Mutational analysis of a nanobody against a YgdI/YgdR-like lipoprotein

Target, a lipoprotein YgdI/YgdR-like SH3-like domain-containing protein: MNKWAVVISAVGLAFAVSGCSSDYVMATKDGRMILTDGKPEVDDDTGLVSYRDPQGNEQQINRDQVSQIIER

Starting nanobody (VHH, 122 residues): QVQLQESGGGLVQAGGSLRLSCAAAGRTSSIYTMGWFRQAPGKEREFVGTMLWSDGETYYADSVKGRFIISRDNAKNTVYLQMNSLKPEDTAVYYCAAQLGDGDSYSDEVYWGQGTQVTVSS

Backbone model:
């Protein structure tokens, strides 16, 4: 074990502590669970929920199709 | 491609408990989630709770959290809903749902059971 292993461990610990990213689960009325990267945003003017999927793509779903949004 | 068989519904007094079961058959290797929805008369179907099949992590609707417990038997491809401290407001048809896929909202398929009636009397 050398000094580089210590540096890597310190960086890794900082990233582990930075687990403050909030992931969510959206339950849809048609029975699907959608995992999100970050908090879904509800737009009351358009009636859409915007979210980022686990692959990093931005997506939208009609708010009427969402039964519940749950923080993980 | 997946068949779901629910059981365990019935009449129970308020404050009582009831356990629902849902067994999956068919092409079960692609199950992503298995869980429960319910529909009371005159209301839209609502989410109750689900289990992520890969690790067994569970998620619950706020209205049932702390009272309902989802568990499973992997060998039987069966999910259970243990309902405790039941209230008249829990009266509904309970549906089992299986989501097949990898969590992609556009390609995942969902299969439903026939529903089982739960009636909670005061």
């Amino acid at each position: 074990m050398n000094k580089w292993a210590v540096v890597i461990s310190a960086v890794g610990l900082a990233f582990a502590v930075s687990g403050c990213s909030s992931d969510y689960v959206m339950a849809t009325k048609d029975g699907r669970m959608i995992l999100t990267d970050g908090k879904p945003e509800v737009d009351d003017d358009t009636g859409l929920v915007s979210y980022r999927d686990p692959q990093g793509n931005e997506q939208q779903i009609n708010r009427d199709q969402v039964s519940q949004i749950i923080e993980r | 491609q997946v068949q779901l068989q629910e059981s365990g519904g019935g009449l129970v007094q308020a404050g009582g408990s009831l356990r629902l079961s849902c067994a999956a058959a068919g092409r079960t290797s692609s199950i992503y989630t298995m869980g429960w929805f319910r529909q009371a008369p005159g209301k839209e179907r609502e989410f109750v709770g689900t289990m992520l099949w890969s690790d067994g992590e569970t998620y619950y609707a706020d209205s049932v959290k702390g009272r309902f417990i989802i568990s499973r038997d992997n060998a039987k491809n069966t999910v259970y809903l243990q309902m405790n401290s039941l209230k008249p407001e829990d009266t509904a048809v309970y549906y089992c749902a299986a989501q097949l896929g990898d969590g992609d909202s556009y390609s995942d398929e969902v299969y439903w059971g026939q529903g089982t009636q739960v009636t909670v009397s005061s």

The site comprised target strand residues, including Val25, Met33 and Ile70, and loop residues such as Lys29 and Arg72. The nanobody's framework residues Phe37 and Phe47 lay against target Met33, its CDR2 reached target Arg72, and its CDR3 ran past target Arg32 toward Tyr51 and Gln59. Numbering is sequential along each chain and follows no antibody scheme.

All structures and binding effects described here were computed, not measured. At each step, a script mutated the running best, and the variant was compared with that design. Mutations always came in groups, so individual attributions are inferences.

1. Tyr59Gln/Tyr106Trp replaced two nanobody tyrosines. Tyr59 in CDR2 had packed against target Val25, Ile70 and Arg72 and hydrogen-bonded to the arginine, while Tyr106 in CDR3 had touched and hydrogen-bonded to target Gln59. The pair was predicted to be strongly deleterious and was discarded. No reliable complex emerged, so the new contacts were unknown, although losing a ring over the target's valine and isoleucine was a plausible cost.

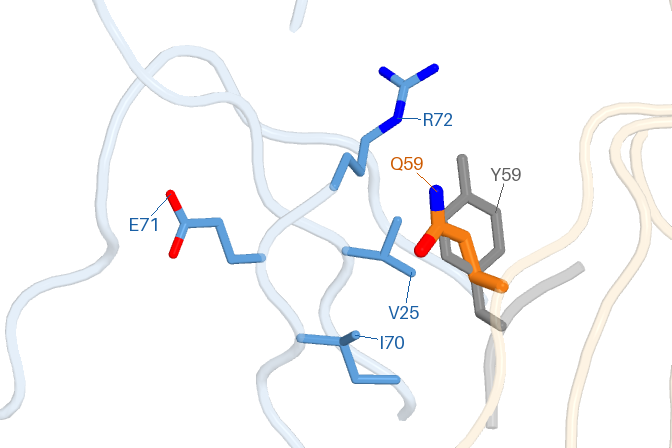
Tyr59Gln beside target Val25, Ile70, Glu71 and Arg72, with the old side chain gray, the new one orange and target residues blue. Dashes in these pictures mark polar contacts in a single prediction; some don't hold up in repeat predictions, and the text doesn't count them.

2. In Asp55Leu/Asp102Glu/Ser105Gly/Ser107Gly, only Ser105 had been engaged, lying against target Ile34 and hydrogen-bonding to Tyr51 and, through its own backbone, Arg32. The set was predicted to be neutral, and the starting design remained the running best. Gly105 kept only the backbone bond, the other new residues made no lasting contact, and nanobody Arg45 lost its bond to the target Lys29 backbone. The serine side chain therefore seemed dispensable.

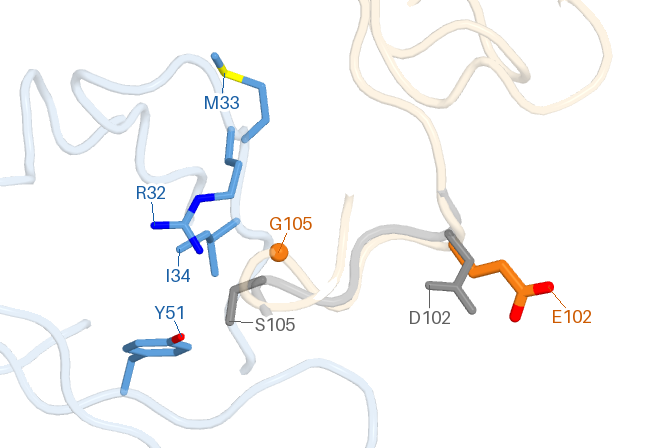
Ser105Gly and Asp102Glu with target Arg32, Met33, Ile34 and Tyr51.

3. Leu52Phe/Asp104Phe altered a CDR2 leucine that had grazed target Arg72 and a CDR3 aspartate with no stable partner. This variant was predicted to bind more tightly and became the running best. Phe52 settled on target Val25 and Leu35, and Phe104 on target Pro54. Covering these nonpolar side chains with aromatic rings probably outweighed nanobody Ser105's loss of contacts with target Arg32 and Ile34.

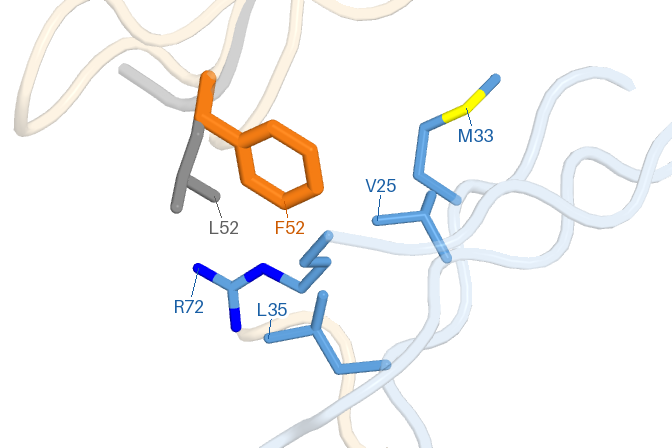
Leu52Phe with target Val25, Met33, Leu35 and Arg72.

4. Tyr32Trp/Phe52Gln changed a CDR1 tyrosine that had brushed target Met33 and Leu35, along with the ring on target Val25 and Leu35. The mutations were predicted to impair binding severely and were dropped. Trp32 reached target Leu35, but Gln52 found no partner, and nanobody Asp62 lost a hydrogen bond to target Gln68. A polar amide was probably a poor cover for this hydrophobic patch.

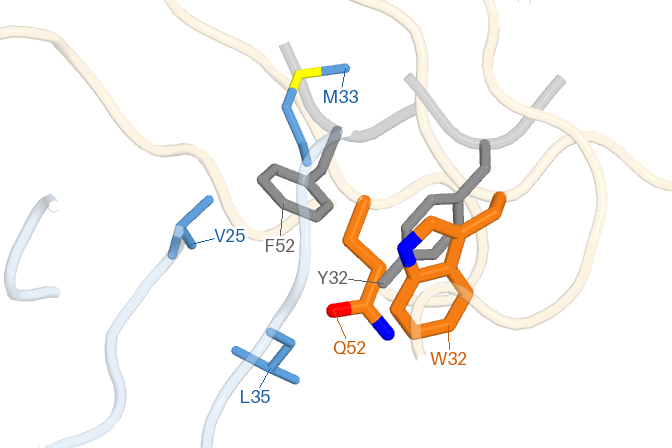
Phe52Gln and Tyr32Trp with target Val25, Met33 and Leu35.

5. Tyr59His/Gln99Gly exchanged the tyrosine spanning target Val25, Ile70 and Arg72, and a CDR3 glutamine that had rested on target Arg32 and Met33 and hydrogen-bonded to the Met33 backbone. Much weaker binding was predicted, leaving the running best unchanged. The smaller His59 lost target Ile70 and the hydrogen bond to Arg72, and Gly99 made no stable contact. A new salt bridge from nanobody Asp108 to target Arg32 apparently could not compensate.

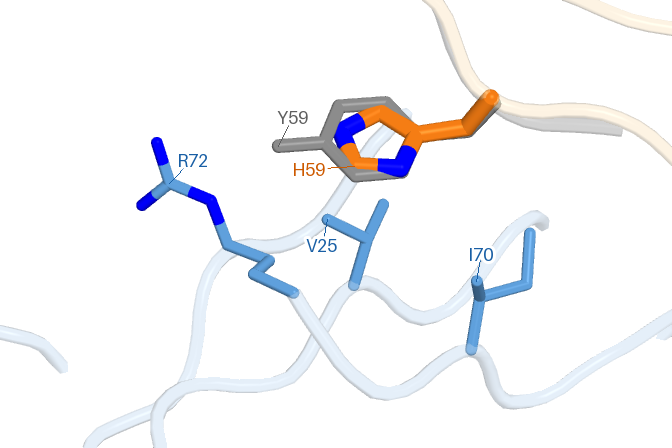
Tyr59His with target Val25, Ile70 and Arg72.

6. Tyr32Leu/Asp55Ala/Gly103Thr/Tyr106Gln spanned all three CDRs. Tyr32 and Gly103 had only skimmed the target around Met33 and Leu35, and Asp55 had no partner. Tyr106 now lay against target Ile34, Tyr51 and Gln59, with its backbone bonded to Arg32. The combination was predicted to be beneficial and became the running best. Gln106 kept that backbone bond, hydrogen-bonded to target Tyr51 and the Gln60 backbone, and packed against Ile61. Its flexible amide, both donor and acceptor, probably suited these polar groups. The other new residues made no lasting contact but may have influenced loop shape. Nanobody Phe52 also gained target Met33, and Phe104 now sat on target Leu35.

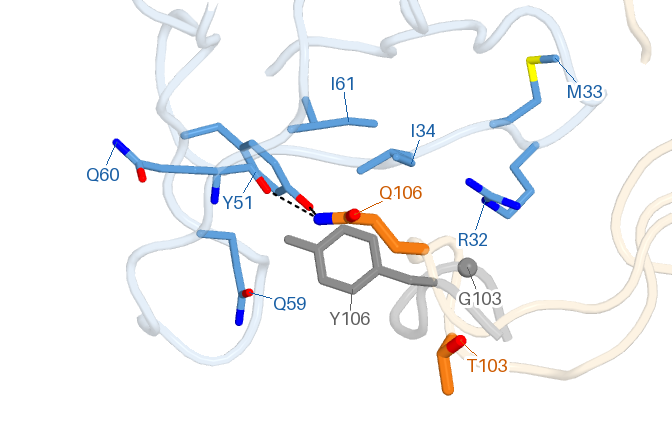
Tyr106Gln and Gly103Thr with target Arg32, Met33, Ile34, Tyr51, Gln59, Gln60 and Ile61.

7. Phe52Met/Tyr59Phe/Phe104Asp/Gln106Arg changed four interface residues. Phe52 had covered target Val25, Met33 and Leu35, and Tyr59 had bonded to target Arg72. Phe104 had packed on target Leu35 with a backbone-to-backbone hydrogen bond, and Gln106 had bonded to target Arg32, Tyr51 and Gln60. The variant was predicted to bind far more weakly and was rejected. Met52 lost target Met33, Phe59 kept its packing without the hydroxyl's bond, Asp104 disengaged, and Arg106 made only glancing contacts. Any of these losses could have contributed.

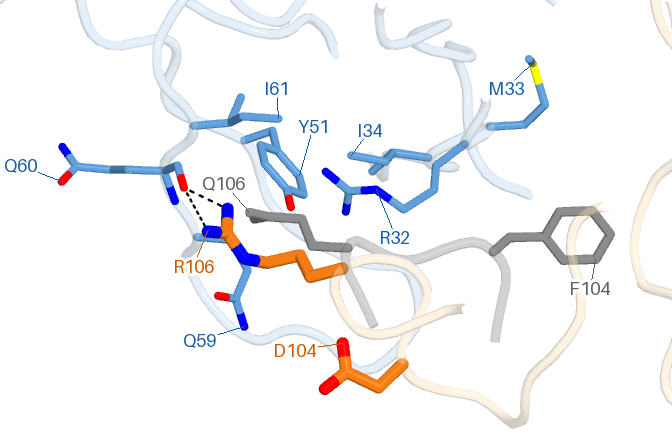
Gln106Arg and Phe104Asp with target Arg32, Met33, Ile34, Tyr51, Gln59, Gln60 and Ile61.

8. Tyr59Gly/Val110Thr concerned the tyrosine over target Val25, Ile70 and Arg72 and a CDR3 valine against target Gly31 and Arg32. These mutations were predicted to be highly deleterious and were not retained. Gly59 scarcely reached target Ile70, Thr110 kept only Gly31, and nanobody Phe52 slipped off target Met33. Removing the whole tyrosine side chain was probably the larger cost.

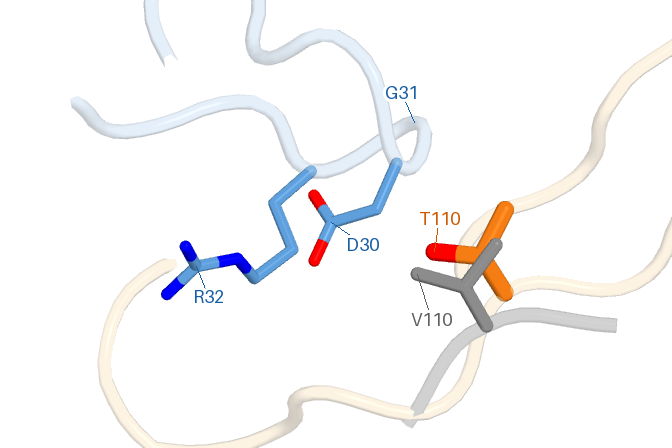
Val110Thr with target Asp30, Gly31 and Arg32.

9. Phe52Trp/Asp108Gln enlarged the ring on target Val25, Met33 and Leu35 and neutralized a CDR3 aspartate that had grazed target Arg32. The pair was predicted to impair binding greatly and was set aside. Trp52 kept target Met33 and Leu35 but lost Val25, while Gln108 packed on Arg32. The indole may have fitted poorly, or the negative charge may have mattered, but these modest contact changes did not explain so large an effect.

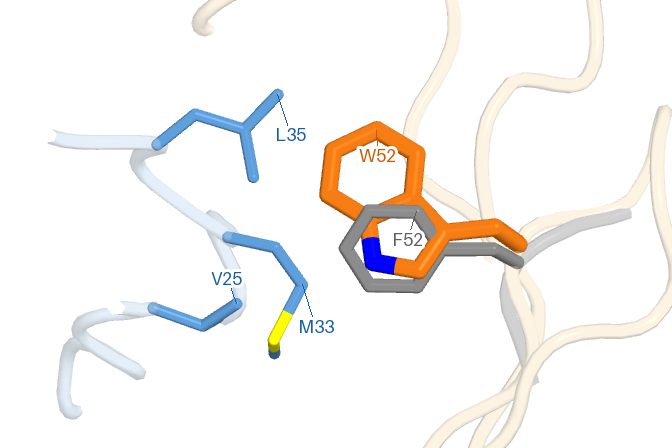
Phe52Trp with target Val25, Met33 and Leu35.

10. Phe104Val/Gln106Asp shortened the CDR3 residues that had held target Leu35 and the surface around Tyr51 and Gln60, respectively. Weaker binding was predicted, and the running best stood. Neither new residue stayed in contact. Valine offered less nonpolar surface, and aspartate could not replace glutamine as a donor to a backbone carbonyl.

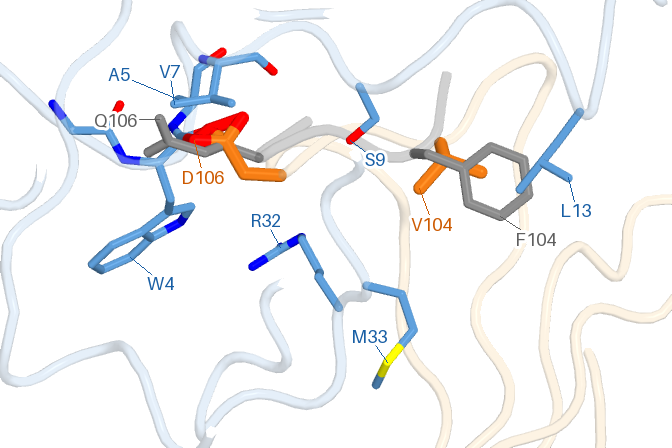
Gln106Asp and Phe104Val, with the old binder laid onto the new pose, shown with target residues including Lys3, Trp4, Arg32 and Met33.

11. Phe52Glu/Asp108Ser again changed the ring over target Val25, Met33 and Leu35 and the aspartate near target Arg32. The variant was predicted to bind much more weakly and was discarded. Ser108 hydrogen-bonded through its backbone to target Arg32, but Glu52 held no contact, consistent with the cost of placing a charge against nonpolar side chains.

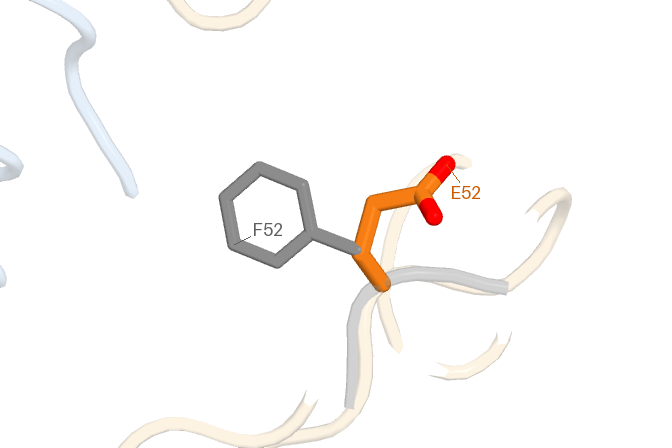
Phe52Glu, with the old binder laid onto the new pose and no target residue near enough to draw.

12. Phe52Arg/Tyr59Ser replaced the CDR2 rings that together had covered target Val25, Met33, Leu35, Ile70 and Arg72. This was predicted to be severely deleterious and was not kept. The variant could not be placed confidently on the target, possibly because charged and small polar side chains could not substitute for that hydrophobic packing.

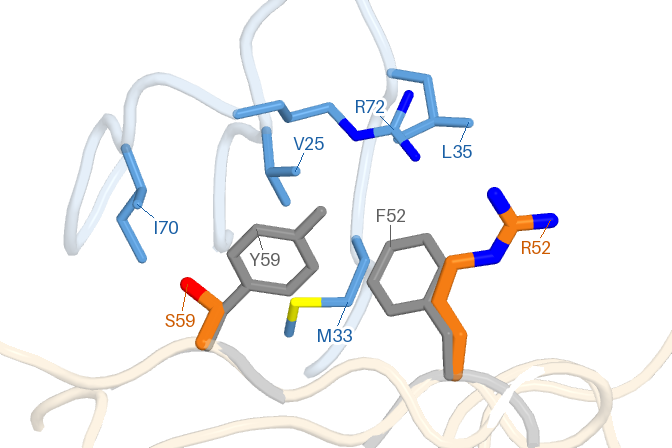
Phe52Arg and Tyr59Ser, with the variant laid onto the earlier design's pose, beside target Val25, Met33, Leu35, Ile70 and Arg72.

13. Glu57Asp/Ser105Lys altered the CDR2 salt-bridge partner of target Arg72 and a serine that by now only brushed target Arg32, Met33 and Ile34. The mutations were predicted to impair binding and were dropped. Asp57 preserved the salt bridge, and Lys105 had no stable partner, so the contacts offered little explanation. A positive charge near target Arg32 may have been unfavorable.

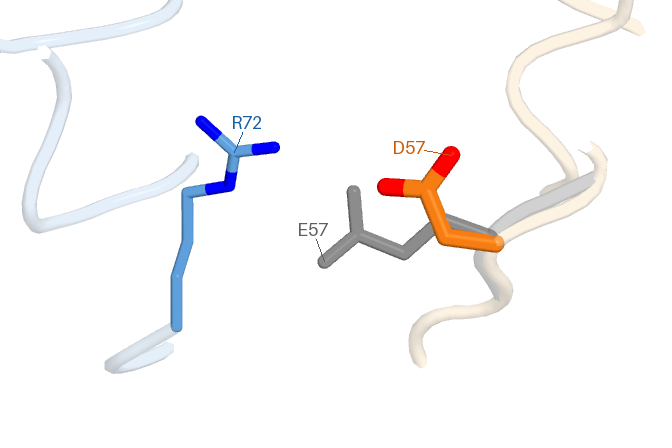
Glu57Asp and target Arg72, with the old binder laid onto the new pose.

14. Tyr59Leu/Gln99Asp/Phe104Trp/Asp108Glu changed residues that had met target Val25, Ile70 and Arg72 (Tyr59), Arg32 and Met33 (Gln99), Leu35 (Phe104) and, marginally, Arg32 (Asp108). Far weaker binding was predicted, and the set was rejected. Leu59 kept the packing but no hydrogen bond, whereas Asp99 kept its bond to the target Met33 backbone but no packing. Trp104 moved to target Pro54 and Gln55. Glu108 formed a salt bridge with target Arg32 but approached the like-charged Asp30, which may have offset that gain.

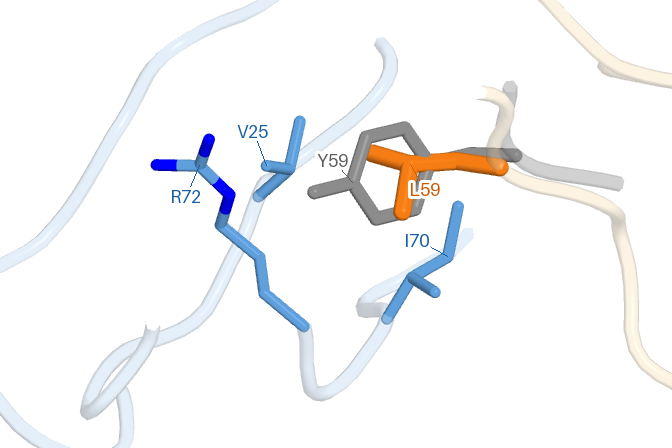
Tyr59Leu with target Val25, Ile70 and Arg72.

15. Tyr59Arg/Ser105Arg replaced the tyrosine bonded to target Arg72 and the serine skimming target Arg32 to Ile34. The pair was predicted to be strongly deleterious and was not carried forward. Arg59 still lay on target Ile70 and Arg72 but lost Val25 and the hydrogen bond, and Arg105 merely grazed target Arg32, Ile34 and Gln55. Repulsion between Arg59 and target Arg72 probably added to the cost.

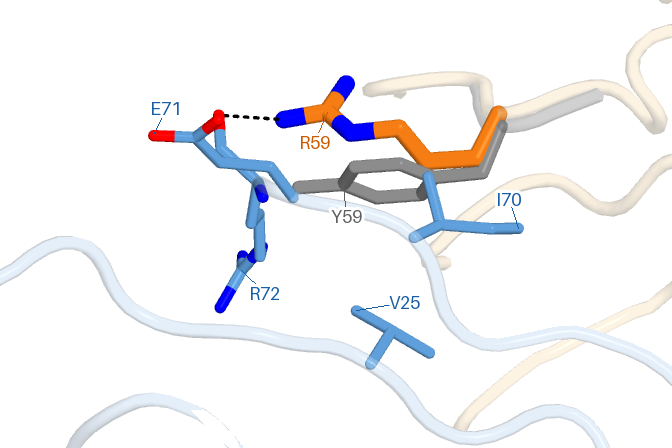
Tyr59Arg with target Val25, Ile70, Glu71 and Arg72.

16. Thr50Glu/Gln99Val changed a CDR2 threonine resting on target Met33 and the glutamine that had packed on target Arg32 and Met33 and bonded to the latter's backbone. The variant was predicted to bind far more weakly and was abandoned. No trustworthy pose was obtained. Glutamate may have put a charge against the methionine, and valine's side chain could not hydrogen-bond.

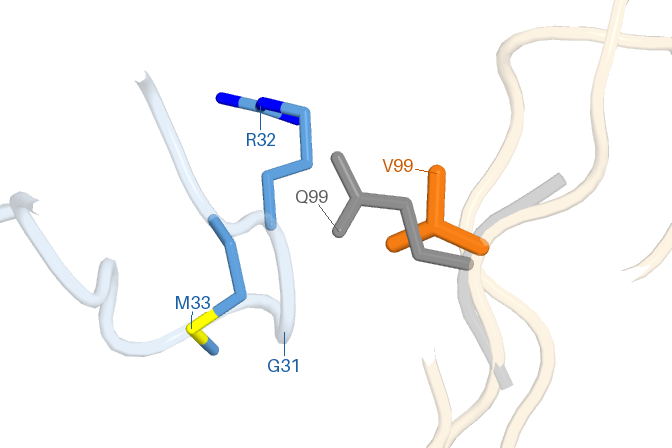
Gln99Val, with the variant laid onto the earlier design's pose, beside target Gly31, Arg32 and Met33.

17. Tyr59Trp/Phe104Glu exchanged the ring on target Val25, Ile70 and Arg72 and the ring on target Leu35. These mutations were predicted to be deleterious, so the running best was retained. Trp59 extended its packing to target Asp23 and Tyr24 but lacked the hydrogen bond to Arg72. Glu104 left target Leu35 and only brushed Gln55, and nanobody Gln99 lost its packing on target Met33. The broader ring apparently did not repay these losses.

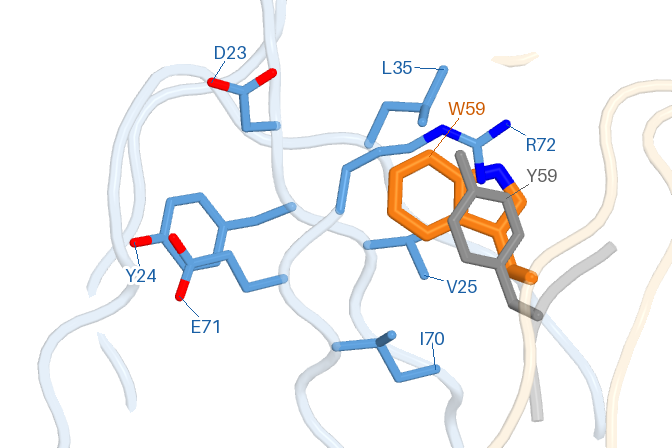
Tyr59Trp with target Asp23, Tyr24, Val25, Leu35, Ile70, Glu71 and Arg72.

18. Leu32Asn/Thr103Gly/Phe104Tyr/Gln106Pro changed two residues without stable contacts, plus Phe104 on target Leu35 and Gln106, which had bonded to target Arg32, Tyr51 and Gln60. The set was predicted to impair binding and was not adopted. Asn32 stayed unengaged, Gly103 grazed target Leu35, and Tyr104 shifted to target Pro54 and Gln55. Pro106 only skimmed target Met33, probably because proline has neither a backbone NH nor a polar side chain to sustain the glutamine's bonds.

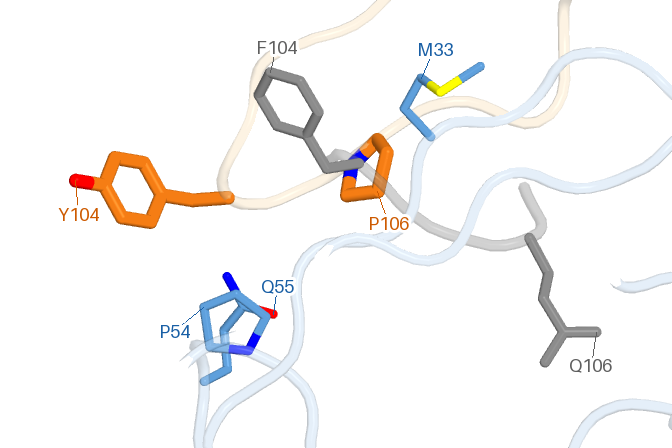
Gln106Pro and Phe104Tyr, with the old binder laid onto the new pose, beside target Met33, Pro54 and Gln55.

The overall best design arose at step 6 and carried Tyr32Leu/Leu52Phe/Asp55Ala/Gly103Thr/Asp104Phe/Tyr106Gln. It was predicted to bind much more tightly than the starting nanobody, with a confidently modelled interface.

Final nanobody: QVQLQESGGGLVQAGGSLRLSCAAAGRTSSILTMGWFRQAPGKEREFVGTMFWSAGETYYADSVKGRFIISRDNAKNTVYLQMNSLKPEDTAVYYCAAQLGDTFSQSDEVYWGQGTQVTVSS

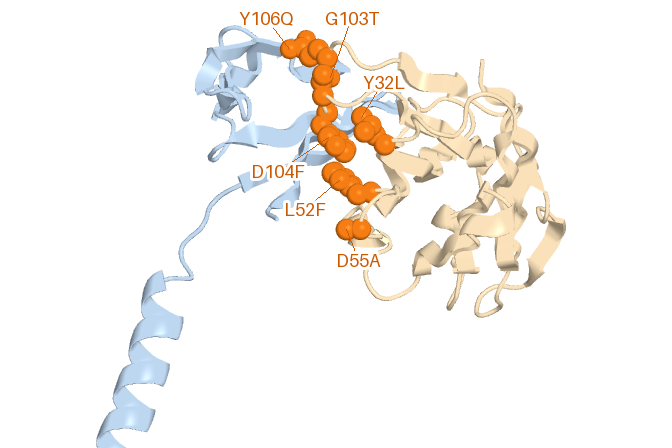
The whole final complex, with the target pale blue, the binder pale orange and side chains that differ from the start as orange spheres.

The predictions favored a hydrophobic center with well-matched polar contacts around it. Nanobody Phe52 covered target Val25, Met33 and Leu35, and Phe104 added packing and backbone pairing at Leu35. Tyr59 supplied both a ring for target Val25 and Ile70 and a hydroxyl for Arg72, a combination no tested replacement reproduced. Glutamine was favored at nanobody position 99, for packing and hydrogen bonding at target Met33, and at 106, for bonds to target Tyr51 and Gln60.

Nanobody Thr33, Phe37, Phe47 and Thr50 surrounded target Met33, Val110 and Trp112 lay on target Gly31, and Glu44 and Glu57 paired with target Lys29 and Arg72. These supporting positions were tested little or not at all.

The predictions disfavored variants with polar or charged residues at nanobody position 52, acids at 50 or 104, basic residues at 59, 105 or 106, or shorter side chains at 59, 99 or 106. Larger rings were no remedy, since every variant introducing tryptophan was predicted to bind more weakly, although always alongside other mutations.